User: The target is the YkgJ family cysteine cluster protein from Treponema.

Target sequence: MLKSILSPAECAACRFCCSFRRKSLWETPLFERDMAVHLKLRYPGTRFREAGGDLVTFDLIHKYKTDNSEEEAACPFLSENGCKLDADEKPFDCSIWPFRASRKNDRIVVVLENTCPAVAKVPRYKIIELLKSGLADKILEYAEKFPDVVKDFDETIMEEIRI

Starting minibinder sequence: GVRAAIRAAAREARRVRGEHAYIARKIFRFLLRSLREVDLGDPENRRSALADVEHLSGLLDRFLRAQ

A model of the two together, with the target as the first chain:
């Protein structure tokens, strides 16, 4: 979560990107293996599963109490006051929210997730400045190293940002 | 105002199907939860709330067009 766009308090209230239905488990954030090892030590009881390539993700299958596919389970690192993870512990997906790398017509592009409520309050020029200051390069470089973080482009919930 | 904008968005949301309906419901849940803690007598709070609802309405329009 980019602190210039969304505060921890807003994140705690929103929970949009921090809760997952059983059928949405493909959307859980991706962690590098070394970070997952660290987090299992710091937060015992956290379960991880393979997510493809060199990445893992937290496993929530044991958190669901019903067979209802719409039942949600929270990220194991979500607290009453927002995310418990330190800035250097956050998975890349969460560190760059509401931005993401996306595959559009065989190109990897930087997108803004329109589902994030905070985007309505951020002037466009600030978004452009942030991306030009190195964030866009960082997102594209990470996506090159870890292609599994790239989601297919969906024009209903994503807007491509060109800089 | 804000209450009327919420009612209009809710009417649109009922026409949305599938995964888009889930996304809409999740965003609505956030909006309603956050508004319970906000003094809408404050004009800045009203402006912020209206921006959030208008954002949701724009997203709902995109969902309905995709159907």

Expert: All structures and outcomes here are a model's predictions, untested by experiment.

User: What happens with E19->Q and H55->N in the binder?

Expert: Binder E19 forms salt bridges with target R21 and K23, while H55 hydrogen-bonds to the backbone of target N114 and rests against N114 and A120. The variant underperforms the starting design in silico. The model cannot place it reliably; losing the charge or the ring could be responsible.

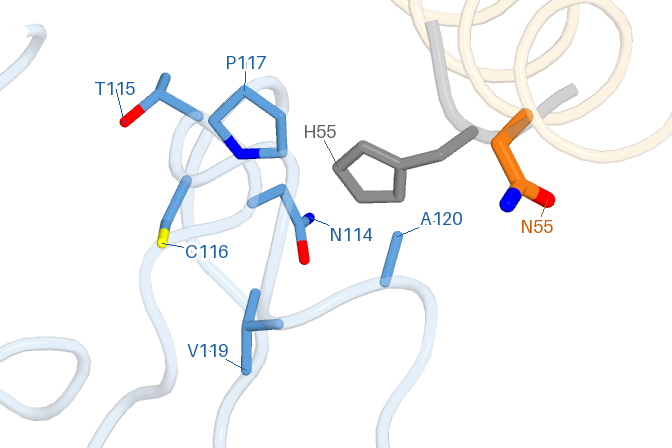
H55->N, with the old side chain gray, the new one orange and target residues, including N114 and A120, blue. Only one of the repeated predictions is pictured each time, with dashes for its possible hydrogen bonds; the description keeps to bonds found in a majority of the models.

User: What about F63->P with A66->G?

Expert: In binder helix 3, F63 lies against target T156 and I157, and A66 grazes T156. This pair comes out behind the starting design in the prediction, with no dependable binding position. Proline and glycine both tend to destabilize helices, so this end of helix 3 may fray.

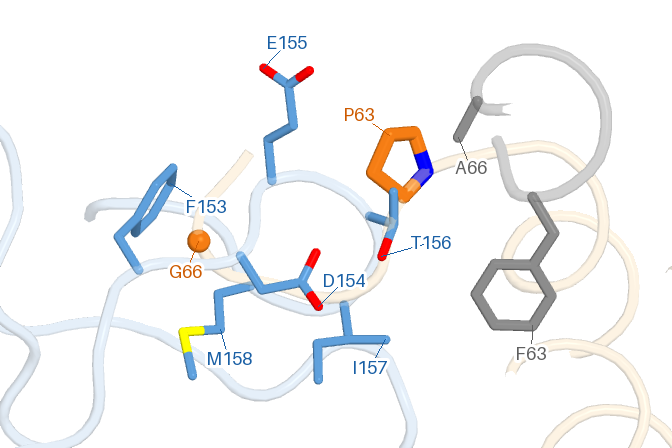
F63->P and A66->G laid onto the starting design's pose, near target T156 and I157.

User: And D52->T?

Expert: Binder D52, in helix 3, makes a salt bridge with target K121. By the model, the variant is more likely to bind than the start, and it becomes the working design. T52 only brushes target P117 and A120, and binder I23 gains contact with target T115. Several polar contacts disappear, including that salt bridge, so the contacts do not readily explain the gain.

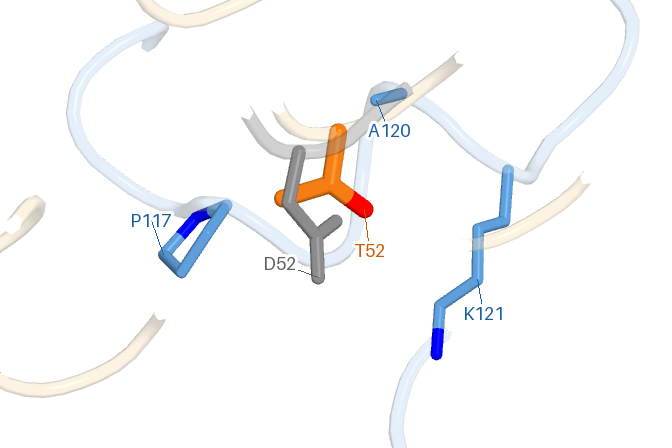
D52->T beside target P117, A120 and K121.

User: What does H55->N do alone?

Expert: In helix 3, binder H55 bonds to the backbone of target N114 and packs against N114, V119 and A120. The mutation underperforms the working design in silico. Asparagine keeps only the A120 contact, which suggests it is too small to cover this patch.

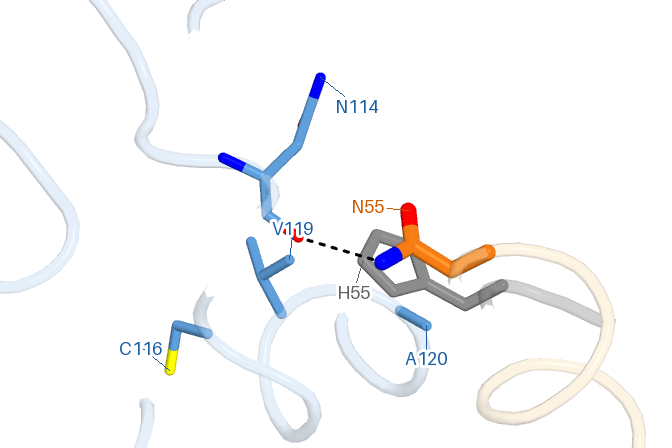
H55->N near target N114, V119 and A120.

User: How about E19->R and L40->F?

Expert: Both sit in binder loops. E19 pairs with target R21 and K23 but lies near the negative E70, while L40 has no consistent target contact. The prediction puts this variant behind the working design. R19 now pairs with target D154, and F40 finds no steady partner. Binder I27 and F30 lose some packing, which may contribute, but neither mutation can be singled out.

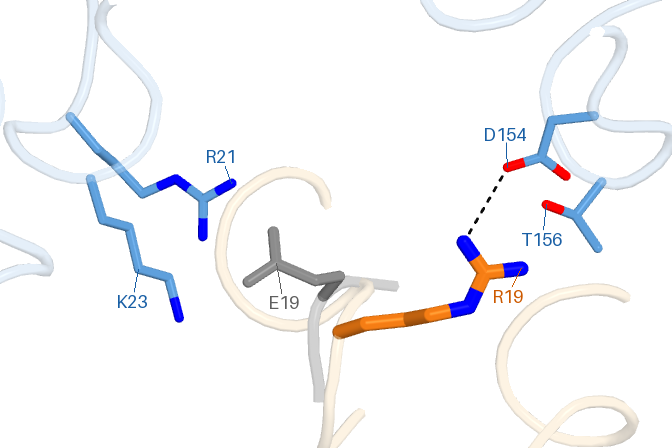
E19->R with target R21, K23 and D154.

User: What comes of K26->M with L59->T?

Expert: Binder K26, in helix 2, hydrogen-bonds to the backbone of target F16 and S19 and leans on F16. L59, in helix 3, skims target N114, T115 and T156. The model finds this variant far less likely to bind than the working design and gives it no reliable placement. Methionine cannot donate lysine's hydrogen bonds, a plausible cause, though L59->T may also matter.

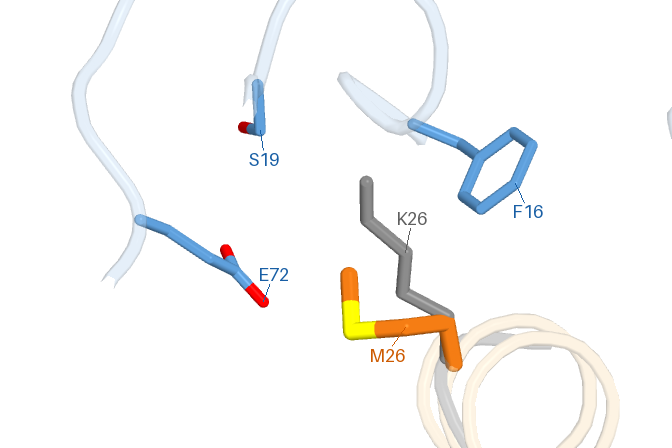
K26->M beside target F16, S19 and E72.

User: And F30->L with F63->Y?

Expert: Binder F30, in helix 2, covers target A13, C14 and P117, and F63 meets target T156 and I157. In silico, the pair underperforms the working design by a wide margin. Its position on the target is uncertain, so contacts cannot tell us whether the lost ring or the added hydroxyl matters more.

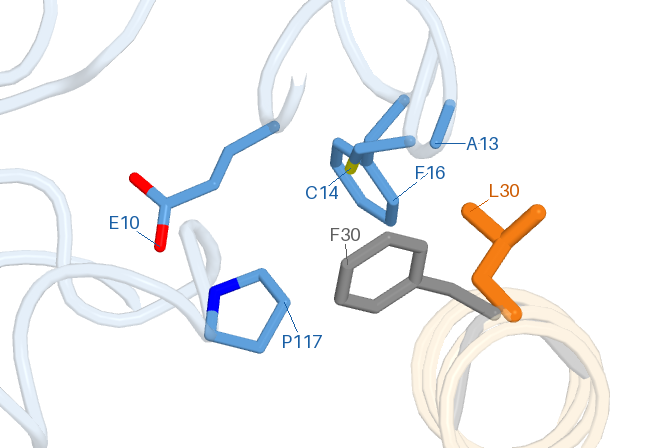
F30->L near target A13, C14 and P117.

User: What about F63->H by itself?

Expert: This replaces the binder's phenyl ring against target T156 and I157. It comes out far behind the working design in the prediction, and no convincing complex emerges. Histidine is aromatic but smaller and more polar, so the position seems to need a hydrophobic side chain.

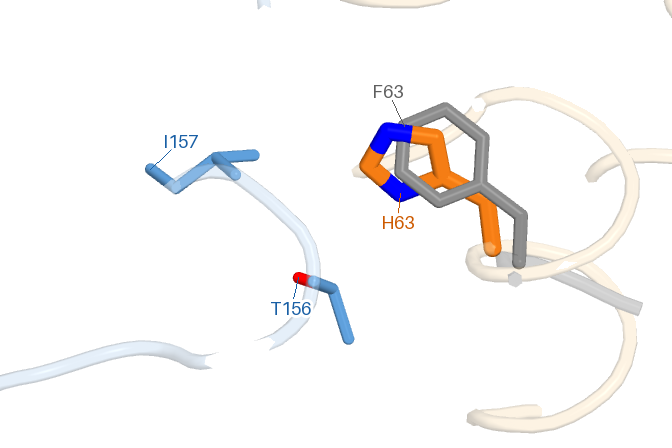
F63->H beside target T156 and I157.

User: How do A51->W and R62->Y fare?

Expert: Both are in binder helix 3 and make only glancing contacts, A51 with target A120 and R62 with target N114, E155, T156 and M158. The variant is much less likely to bind than the working design, by the model, which settles on no clear arrangement. One or both bulky rings may fit poorly here.

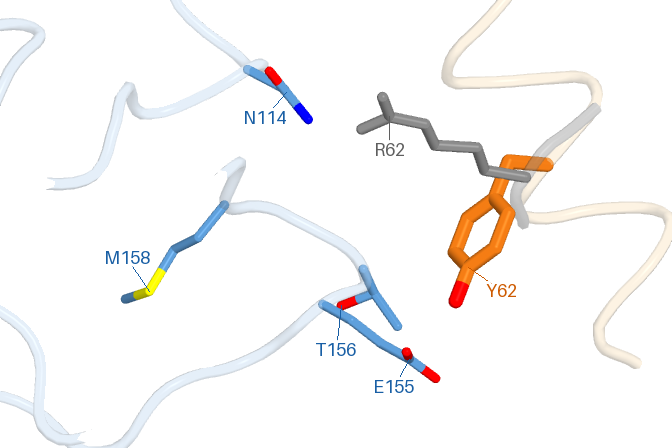
R62->Y near target N114, E155, T156 and M158.

User: What does K26->I do?

Expert: Binder K26 lies along target F16 and bonds to the backbone of F16 and S19. With isoleucine, the design underperforms the working design in silico. I26 still touches F16, but both hydrogen bonds are gone. Lysine's amino group, well suited to backbone carbonyls, probably supplies something that packing cannot replace.

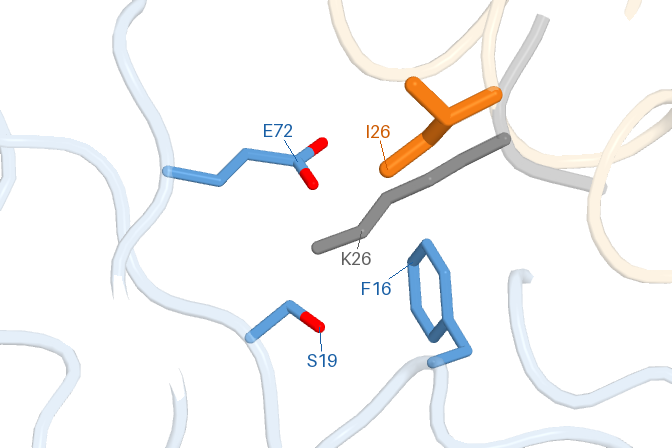
K26->I with target F16, S19 and E72.

User: And E19->K with L59->K?

Expert: Binder E19 bridges to target R21 and K23, and L59 lightly touches target N114, T115 and T156. The prediction leaves this variant far behind the working design, without a trustworthy pose. K19 might repel those positive target residues, or K59 might bury an unpaired charge.

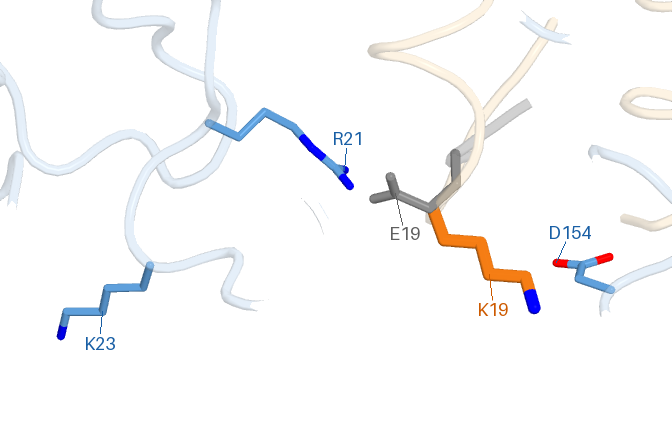
E19->K near target R21, K23 and D154.

User: What happens with F30->L and R33->P?

Expert: In binder helix 2, F30 contacts target A13, C14 and P117, and R33 bonds to the A13 backbone. The variant is about level with the working design in the prediction and is not carried forward. L30 contacts target F16, while P33 has no lasting partner. Binder L31 reaches target P117 and binder K26 gains a bond to target S19, perhaps offsetting the losses. Leucine's tolerance here hints that F63->Y is the greater problem in the earlier pairing.

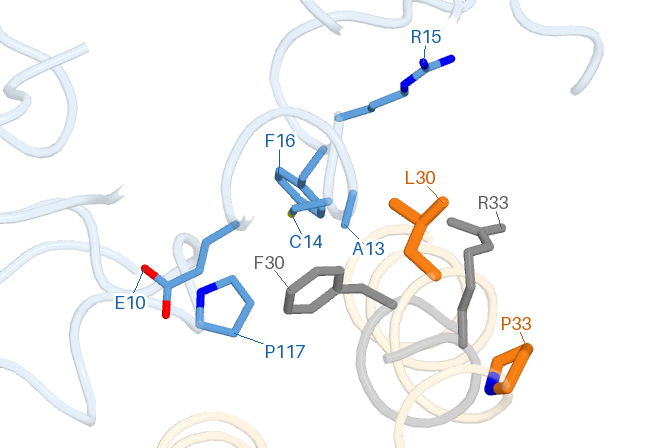
F30->L and R33->P with target A13, C14, F16 and P117.

User: What if F30->L comes with H20->N?

Expert: Binder H20, early in helix 2, touches and hydrogen-bonds to target T156, while F30 sits against target A13, C14 and P117. By the model, this combination is less likely to bind than the working design. L30 meets target C14 and F16, and N20 scarcely reaches T156. That loosened contact is a possible cause, although H20->N is not isolated.

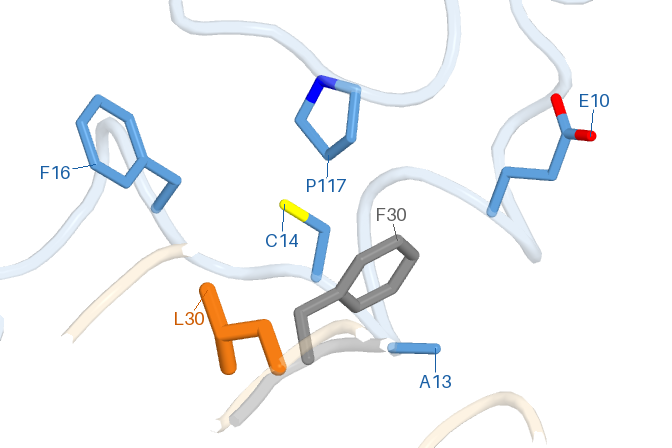
F30->L beside target A13, C14, F16 and P117.

User: How about I27->R and F30->H?

Expert: These lie a turn apart on binder helix 2, I27 against target F16 and T115, and F30 against target A13, C14 and P117. The variant greatly outperforms the working design in silico and takes its place.

R27 packs against target F16 and P117 and hydrogen-bonds to the T115 backbone. H30 touches target R15 and F16 and bonds to E72 and the backbone of C14 and F16. The likely advantage is that both side chains still provide packing while satisfying polar groups that isoleucine and phenylalanine cannot. The credit belongs to the pair.

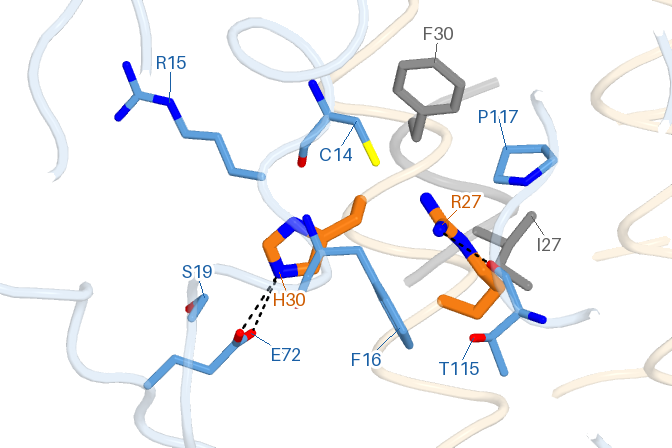
I27->R and F30->H among target C14, R15, F16, E72, T115 and P117.

User: What do A51->I and F63->M do?

Expert: Binder A51 now has no regular target contact, and F63 still rests on target T156 and I157. This variant comes out ahead of the working design in the prediction, so both mutations are kept. I51 reaches target A120, M63 holds on to T156, and binder L59 picks up I157, although binder H20 and R62 each lose a hydrogen bond. Broader hydrophobic packing along helix 3 may explain the gain, but each mutation's share is unknown.

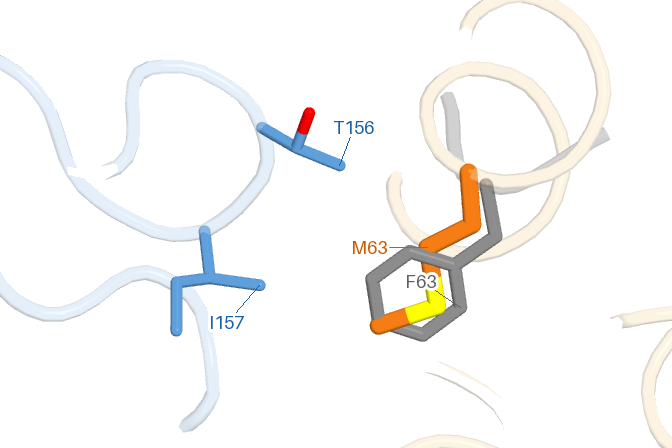
F63->M beside target T156 and I157.

User: And E19->R alone?

Expert: In the working design, binder E19 now sits near target D154, which is also negative. The mutation makes the design less likely to bind, by the model. R19 forms a salt bridge with D154, so the local chemistry does not explain the result. The cost may lie elsewhere: binder R29 loses its bridge to target E70, and binder H30 loses its contact with target R15 and its bond to the F16 backbone.

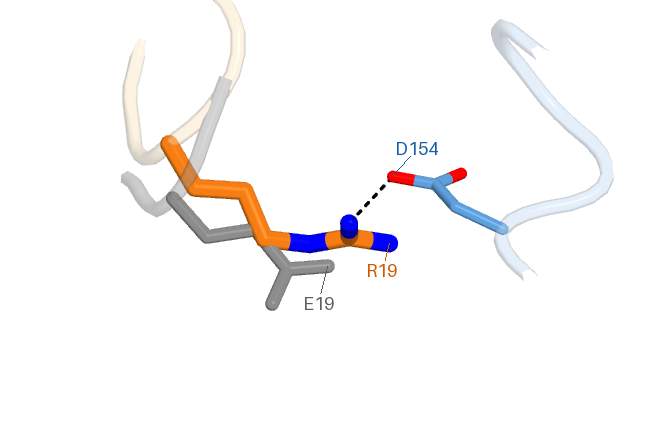
E19->R near target D154.

User: What about K26->F with H55->N?

Expert: Binder K26 bonds to the backbone of target F16 and S19 and packs against both residues and E72. Binder H55 lies against target V119 and A120. The pair falls far behind the working design in the prediction. The binder shifts on the target, with F26 touching C14 and F16, and N55 only A120. Binder R27 also loses its F16 contact and its bond to the T115 backbone. Given the earlier single mutations at 26 and 55, both changes probably contribute.

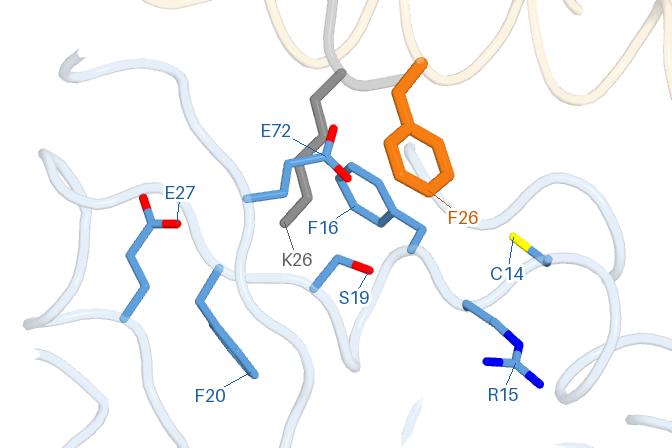
K26->F among target C14, F16, S19 and E72.

User: Which design is best overall?

Expert: It is the working design carrying I27->R, F30->H, A51->I, D52->T and F63->M. By the model, it is far more likely to bind than the start, and its interface is predicted with confidence.

Final sequence: GVRAAIRAAAREARRVRGEHAYIARKRFRHLLRSLREVDLGDPENRRSALITVEHLSGLLDRMLRAQ

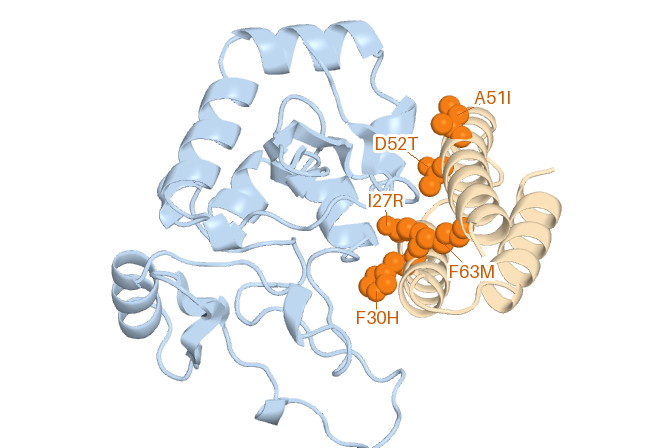
The final complex, with the target pale blue, the binder pale orange and side chains that differ from the start as orange spheres.

User: What does this target want from a binder?

Expert: On binder helix 2, the predictions favor side chains that both pack and hydrogen-bond to the target's backbone. K26 bonds to target F16 and S19, while R27 and H30 together reach target T115, C14 and F16. Around them, binder H20 meets target D154 and T156, and binder R29 pairs with the acidic target E70 and E72.

On helix 3, they favor histidine over asparagine at 55, against target V119 and A120, and threonine over aspartate at 52. Hydrophobic side chains complete that face, with binder I51 on target A120, L59 on T115 and I157, and M63 on T156.

The predictions argue against nonpolar replacements at binder position 26, a polar ring at 63 and arginine at 19. Proline and glycine late in helix 3, and bulky aromatics at 51 and 62, also fare poorly, though they appear only in pairs. A salt bridge alone is a poor guide here, since a design can lose one and come out ahead in the prediction, or gain one and fall behind.